User: The target is a DUF1934 domain-containing protein from Lapidilactobacillus.

Target sequence: MVPHTAIQVQLTTKIDQGGVIETHQFTETGELTQKGTTLYLRYQEHQGEQPAVPVTFKLQTDQLLLTRGTTELRSQLLFQEQQTTTGQYQTVYGNLALTTQTTKFQVELDLPHLTGQIAVDYQLFSGDNLLGKYELRLIFNK

Starting binder: MITAEELLARIRAALESDGGEALRFFFQFLYFGDPEVARAFEPEIRELVREAMERERRRRRRR

Co-folded model of the target and the binder:
């Protein structure tokens, strides 16, 4: 049995789509699970009074998998430093193929104190079409 | 897996055959989906809805 430890999560994402810049910020209570060298961070993401959206960050030595949503609308994005990776957006009309180009991937962990920081900069594509540029910053602590 | 063009084509076809269901999906997609992905498609989706509503308006006028 792998222990689940409660943490606080602060996620800020700066989104640049066609020069229109938005910042999305969430503060949530979540769970941290460590299995070997893999770290799982899970929480429910709230935006106002809308239903919460489940989020999972799966952090491994040189990659991060972000899963957001449920089976009807679910994104899966893989980040690897200086790499182009494939992801998908699962919808009722089909699973959209996505491409992620990661330009910044920095992780600082202090697991004995249950703190950490993740910084990922990436561009997201559908085929050759740039969907946007993103700066993802996650902080967790006890 | 499909392309963005294929996804939009399926959505366009759904709007032509069952506009109510397709509009409900667009509401869910735009407001309950992943904003990093869904928001990027908002202009195309709004255009598809606008085109569908214009086709419906012309169809009713001809009757």

All structures and binding outcomes here are computational predictions, and none has been measured.

In the first step, the binder's Arg10, in helix 1, rests against target Tyr93 and hydrogen-bonds to its backbone. What's R10L likely to do to binding?

Expert: Likely diminish it sharply. The variant has no reliable predicted pose, so the starting design remains the current lead. Leucine's side chain cannot donate a hydrogen bond, which suggests that arginine's link to the Tyr93 backbone is an important anchor.

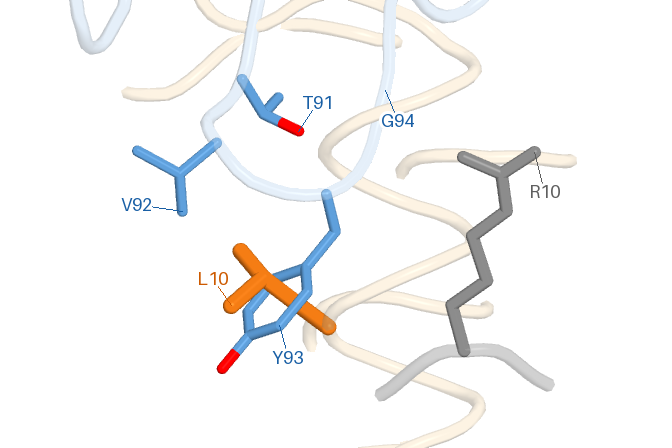
R10L, overlaid on the earlier pose, near target Val92, Tyr93 and Gly94, with the old side chain gray, the new one orange and target residues blue. These views use one predicted model apiece and draw its polar contacts as dashes; only those that persist from model to model count as bonds in the text.

User: Binder Arg39, in helix 3, lies against target Gln17 and forms a salt bridge with Glu22. Predict the direction in which R39Y shifts affinity.

Expert: Downward; affinity likely drops, and the mutation is set aside. Tyr39 touches both target residues and hydrogen-bonds to Glu22, but a neutral hydroxyl is probably a poor substitute for a positive charge beside that carboxylate. Binder Glu36 also loses its backbone hydrogen bond to Gln17.

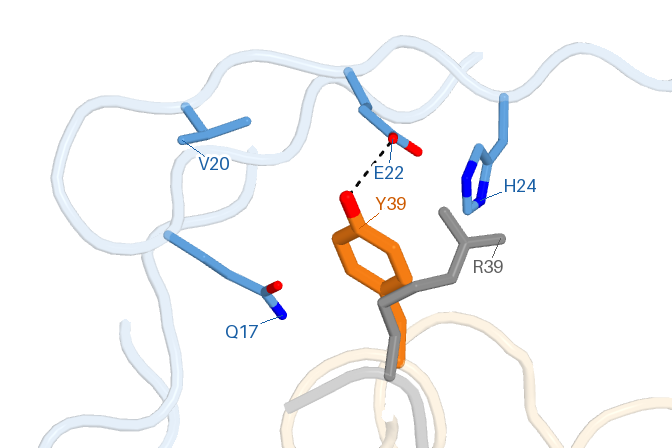
R39Y beside target Gln17 and Glu22.

User: In binder helix 2, Glu21 grazes target Tyr93, while Phe25 contacts Leu73, Thr91, Val92 and Tyr93. Would E21R/F25P likely compromise the hold on the target?

Expert: Unlikely; the hold probably stays about the same, so the current lead stands. Arg21 finds no lasting partner, and Pro25 keeps only Tyr93. The contacts don't explain why losing the aromatic ring costs so little, and either mutation could mask the other's effect.

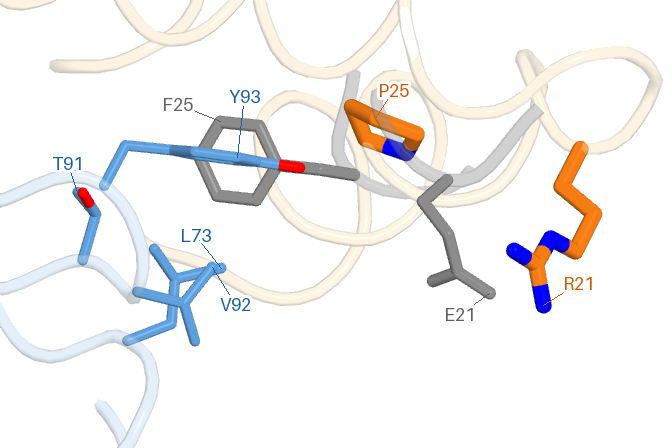
E21R/F25P near target Leu73, Thr91, Val92 and Tyr93.

User: Binder Phe29, also in helix 2, sits against target Leu73, Tyr89 and Thr91. Would you expect F29Y to help engage the target?

Expert: No, it should hinder engagement, and Phe29 stays. Tyr29 retains only Leu73, and backbone hydrogen bonds from binder Asp34 to target Tyr89 and from binder Glu36 to target Gln17 disappear. The added hydroxyl may fit poorly in this largely nonpolar spot, displacing the ring.

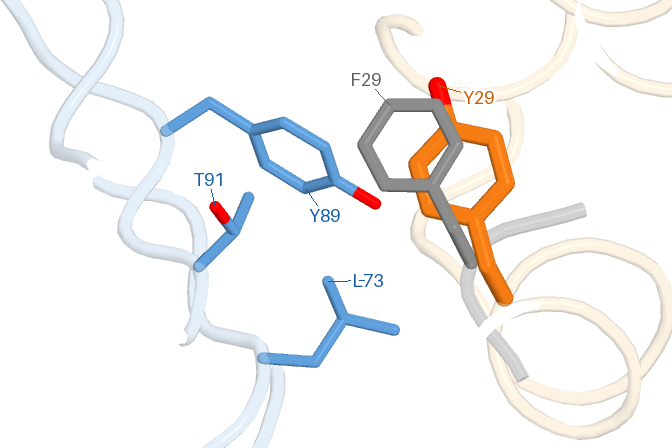
F29Y with target Leu73, Tyr89 and Thr91.

User: Phe32, in the binder loop after helix 2, leans on target Gln50 and Pro51. What's F32N likely to do to binding?

Expert: Likely enhance it, and this variant becomes the current lead. Asn32 still touches Pro51. Elsewhere, binder Glu36 gains target Thr13, while binder Pro35 leaves target His24. A smaller, polar side chain may suit this glutamine-bearing target loop better than a large hydrophobic ring.

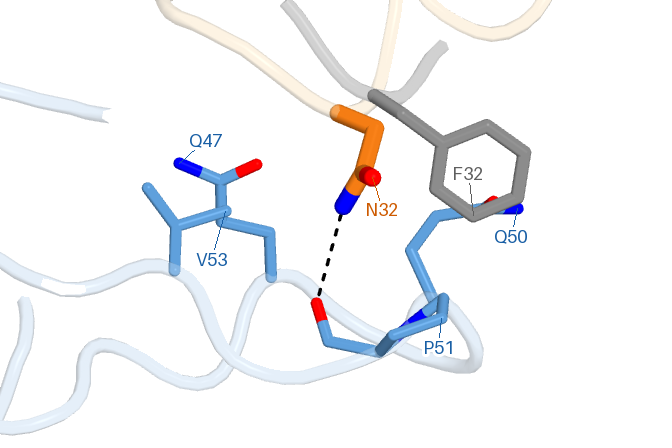
F32N near target Gln47, Gln50 and Pro51.

User: Binder Leu7, in helix 1, contacts target Tyr93 and Leu96. Predict the direction in which L7W shifts affinity.

Expert: Upward; affinity likely rises, and the current lead now carries L7W/F32N. Trp7 keeps both contacts and reaches target Thr91, forming a hydrogen bond with it. The indole probably suits this strand surface because it offers a broad nonpolar face together with an NH donor. That appears to outweigh losses elsewhere, including contacts from binder Asp34 and Glu36 to target Arg68.

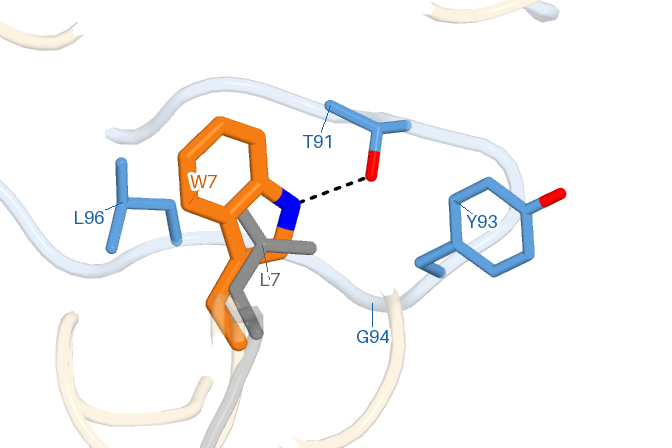
L7W against target Thr91, Tyr93 and Leu96.

User: In the current lead, binder Asn32 rests on target Gln50. Would N32S likely compromise the hold?

Expert: Unlikely; the hold probably stays the same, and Asn32 is retained. Ser32 only brushes target Gln50, Pro51, Val53 and Leu73. With both small, neutral side chains tolerated, the earlier predicted gain may owe more to removing phenylalanine than to any particular asparagine contact.

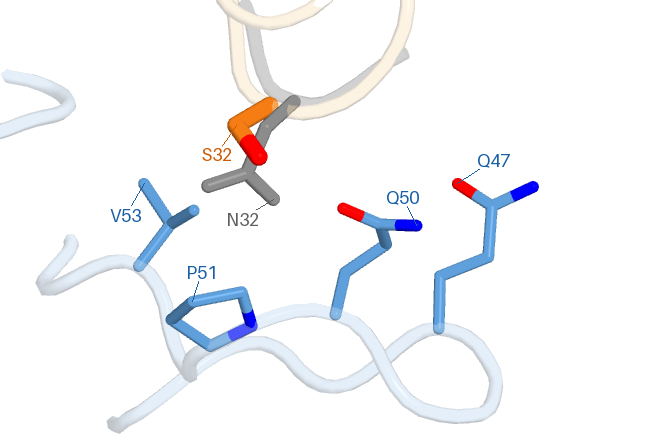
N32S near target Gln50, Pro51 and Val53.

User: Binder Phe25 now lies across target Thr91, Val92 and Tyr93. Would you expect F25A to help engage the target?

Expert: No, it should hinder engagement, so it is not kept. Ala25 makes no consistent contact with the target, and the lost packing is a plausible cause. The earlier proline variant, which fared about as well as its parent, at least still touched Tyr93, though it had a different background and a second mutation.

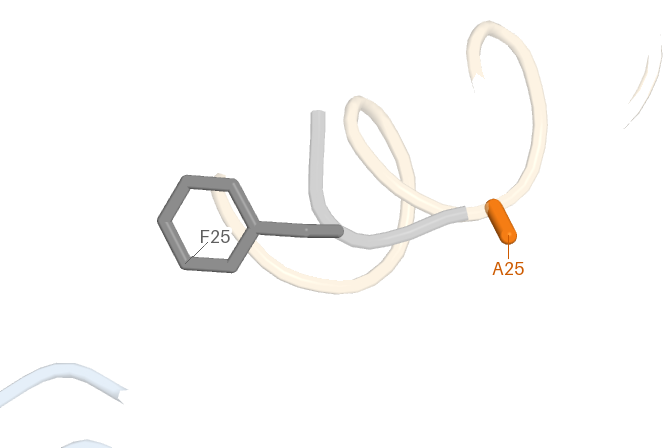
F25A, with the old binder overlaid on the new pose and no target residue close enough to be drawn.

User: Binder Glu21 still only skims target Tyr93. What's E21W likely to do to binding?

Expert: Likely diminish it greatly. No dependable pose emerges, and the current lead is unchanged. Glu21's marginal contact doesn't explain this. Since the variant carrying arginine here was tolerated, the trouble may be tryptophan's rigid, hydrophobic bulk more than the loss of negative charge.

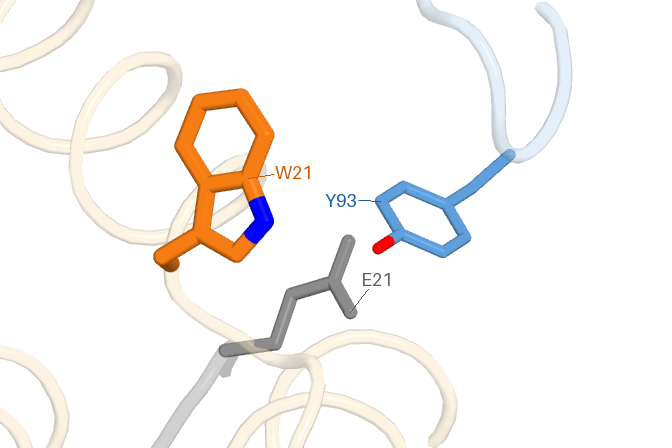
E21W beside target Tyr93.

User: Binder Ala4, in helix 1, lightly touches target Leu96 and Ser126, and binder Pro35, at the start of helix 3, rests on His24. Predict the direction in which A4Y/P35S shifts affinity.

Expert: Downward; affinity likely drops steeply, and both mutations are discarded. Tyr4 settles against Leu96, but Ser35 leaves His24 and only grazes target Gln47. Neighboring binder Asp34 loses its packing with target Ser75 and its backbone hydrogen bond to Tyr89. Proline's rigidity may help position that loop, although the tyrosine could also be responsible.

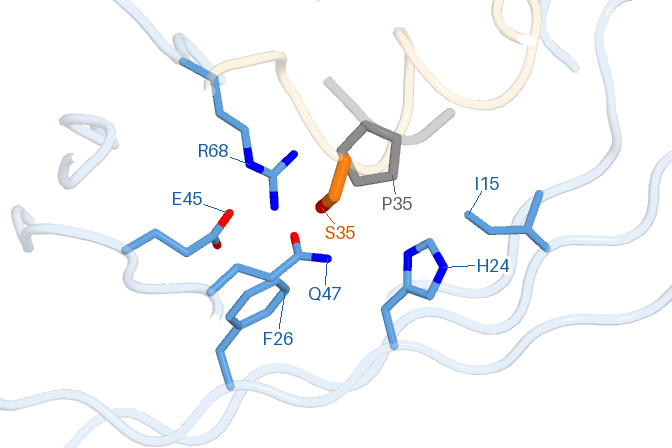
P35S near target His24, Phe26 and Gln47.

User: Binder Val37, in helix 3, contacts target Tyr89. Would V37L likely compromise the hold?

Expert: Unlikely; the hold probably stays the same, and Val37 remains. Leu37 adds target Leu77 and Leu124, but binder Glu36 loses hydrogen bonds to target Gln17 and Tyr122 while gaining one to Thr13. The hydrophobic pocket seems to accept either side chain, with extra packing perhaps offset by the rearrangement next door.

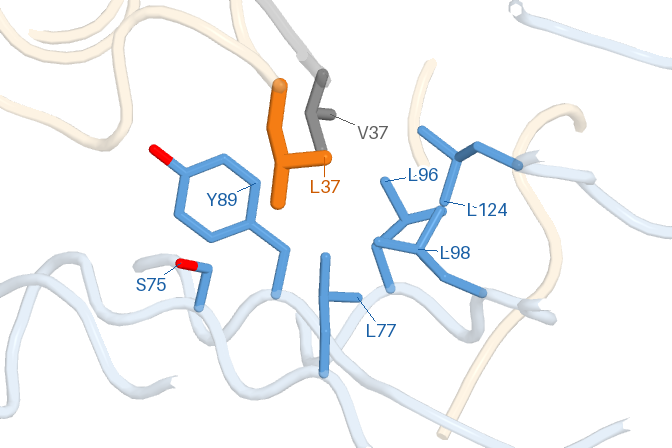
V37L among target Leu77, Tyr89 and Leu124.

User: Binder Tyr31, in helix 2, touches target Gln50. Asp34, in the following loop, nestles against target Ser75 and Tyr89, hydrogen-bonding to Ser75 and making a backbone hydrogen bond with Tyr89. Would you expect Y31F/D34E to help engage the target?

Expert: No, it should hinder engagement severely, and neither is adopted. Phe31 keeps Gln50, and Glu34 preserves aspartate's contacts while adding a salt bridge to target Arg68. Binder Pro35 loses target His24, but the contacts hardly account for so large a predicted drop. The longer acid might strain the loop, though the two mutations cannot be separated.

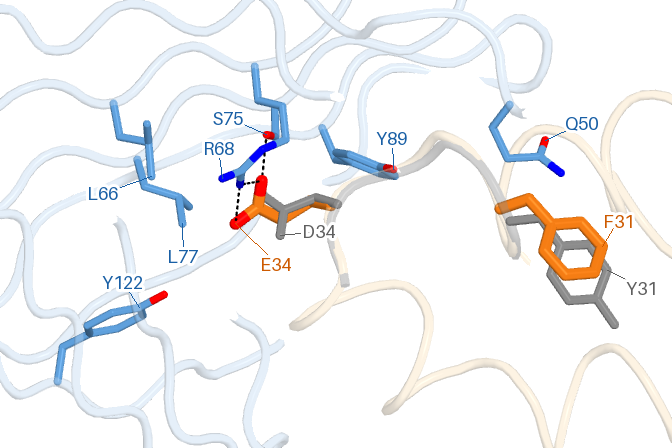
Y31F/D34E with target Gln50, Arg68, Ser75 and Tyr89.

User: Back to binder Phe25, on target Thr91, Val92 and Tyr93. What's F25Y likely to do to binding?

Expert: Likely diminish it, so phenylalanine stays. Tyr25 keeps those contacts and adds hydrogen bonds to the backbone of target Glu72 and Val92, which leaves the outcome without an obvious explanation. Possibly the new bonds don't repay the cost of stripping water from the hydroxyl.

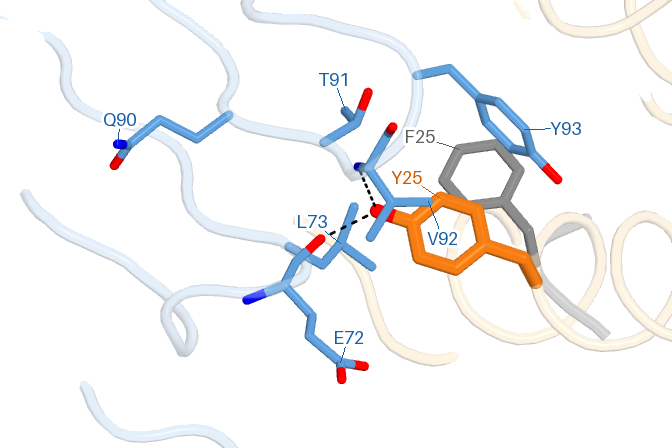
F25Y near target Glu72, Thr91, Val92 and Tyr93.

User: Binder Phe29 now touches target Leu73 and Tyr89, and binder Asp34 has its hydrogen bonds with Ser75 and Tyr89. Predict the direction in which F29Y/D34Y shifts affinity.

Expert: Downward; affinity likely falls a long way, and the current lead stands. Tyr29 again holds only Leu73. Tyr34 spreads over target Arg68, Leu73, Arg74, Ser75 and Tyr89, trading aspartate's hydrogen bonds for ones to the Leu73 and Arg74 backbone. Binder Phe25 also slips off Thr91 and Val92. F29Y alone was unfavorable in an earlier background, so the blame may be shared, but both variants with a larger residue at 34 fare badly.

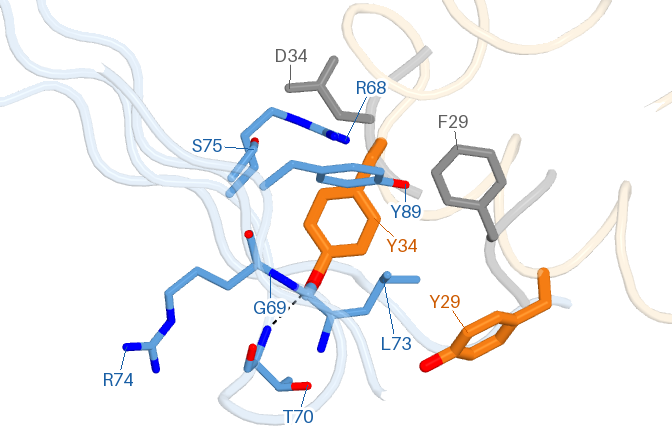
F29Y/D34Y near target Arg68, Leu73, Arg74, Ser75 and Tyr89.

User: Ile2, in the binder's N-terminal loop, touches target Gly94 and pairs backbone to backbone with Asn95 and Ala97. Binder Asn32 sits on Gln50. Would I2K/N32D likely compromise the hold?

Expert: Yes, likely compromising it badly. The variant lacks a credible pose and is dropped. Lysine might unsettle the strand-like pairing, or aspartate might bring an unwelcome charge to a position where neutral residues are tolerated. Either or both could be at fault.

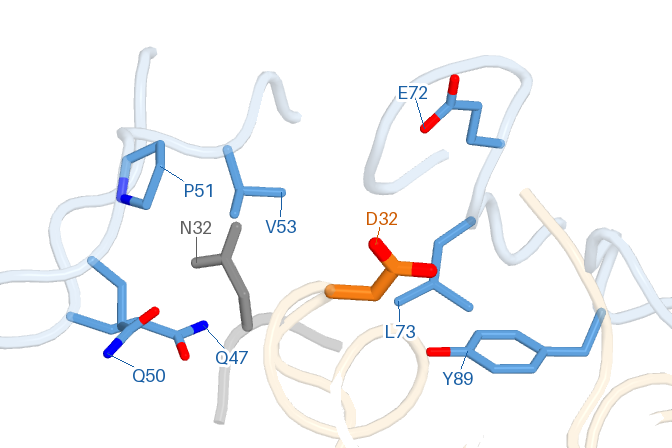
N32D, overlaid on the earlier pose, near target Gln47, Gln50 and Pro51.

User: Binder Phe41, in helix 3, lies against target Leu96 and Leu131. Would you expect F41D to help engage the target?

Expert: No, it should hinder engagement greatly. No trustworthy pose is predicted, and Phe41 stays. Aspartate removes the ring's nonpolar surface and would put a charge against leucines that cannot compensate for it, probably disrupting this hydrophobic patch.

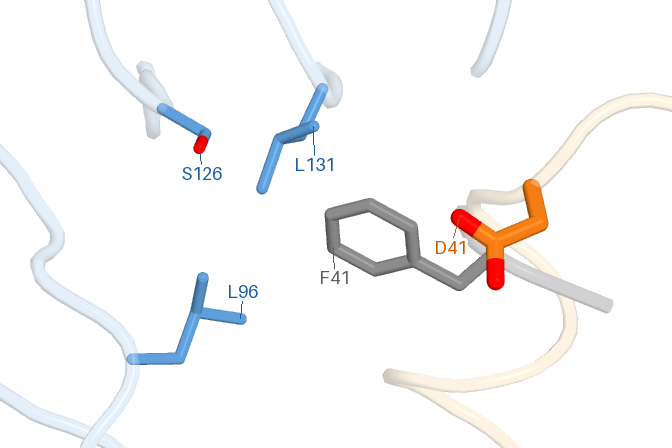
F41D, overlaid on the earlier pose, beside target Leu96 and Leu131.

User: Binder Glu21 grazes target Tyr93. Binder Glu36, in helix 3, touches target Ile15 and Tyr134, hydrogen-bonds to Tyr122, and makes backbone hydrogen bonds with Gln17 and Tyr134. What's E21R/E36D likely to do to binding?

Expert: Likely enhance it, and both mutations join the current lead. Arg21 still only grazes Tyr93. Asp36 keeps Ile15 and Tyr134, gives up the Gln17 and Tyr122 bonds, and gains hydrogen bonds to target Thr13 and His24 plus a salt bridge with Arg68. Nearby, binder Gly33 forms a backbone hydrogen bond with target Gln47, and binder Pro35 moves from His24 to Phe26. The shorter acid plausibly fits this polar pocket better, though neither mutation is tested alone.

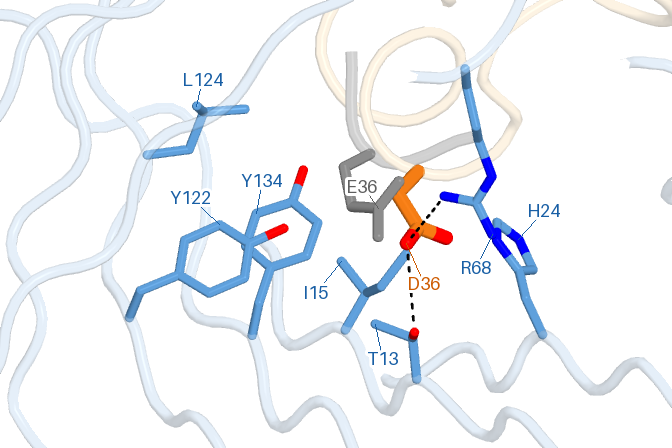
E36D among target Thr13, Ile15, His24, Arg68 and Tyr134.

User: Which design comes out best overall?

Expert: The one carrying L7W/E21R/F32N/E36D. It has a confidently modelled interface and is predicted to bind far better than the starting design.

Final binder: MITAEEWLARIRAALESDGGRALRFFFQFLYNGDPDVARAFEPEIRELVREAMERERRRRRRR

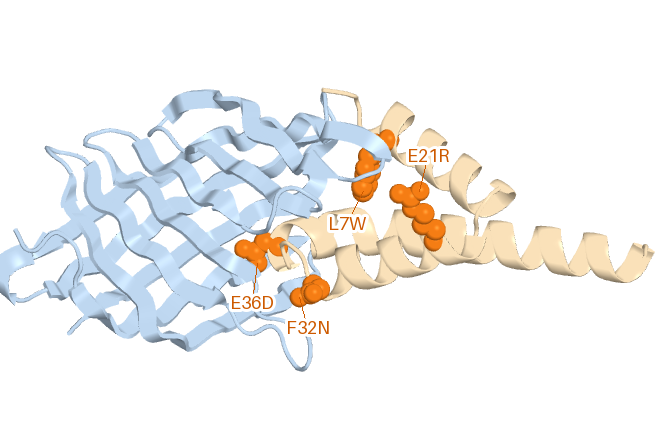
The final complex, with the target pale blue, the binder pale orange and side chains that differ from the start as orange spheres.

User: What does this target want from a binder?

Expert: The predictions favor nonpolar packing with well-placed hydrogen bonds along target Tyr89 to Leu98. On the binder, that means Trp7 reaching Thr91, Arg10 bonding to the Tyr93 backbone, phenylalanines at 25 and 29, and Phe41 against Leu96 and Leu131. Binder position 37 accepts valine or leucine, and the backbone pairing at Ile2 seems worth preserving.

On the polar side, they favor short acids at binder positions 34 and 36 around target Arg68, Pro35 between them, and Arg39 facing target Glu22. These preferences at 34 to 36 rest on paired mutations, so they are less certain. Binder position 32 does best small, polar and neutral.

They disfavor leucine at binder position 10, tryptophan at 21, alanine at 25, added hydroxyls at 25 or 29, tyrosine at 39, an acid at 41 and, tentatively, anything larger than aspartate at 34. Extra contacts alone do not reliably improve predicted binding.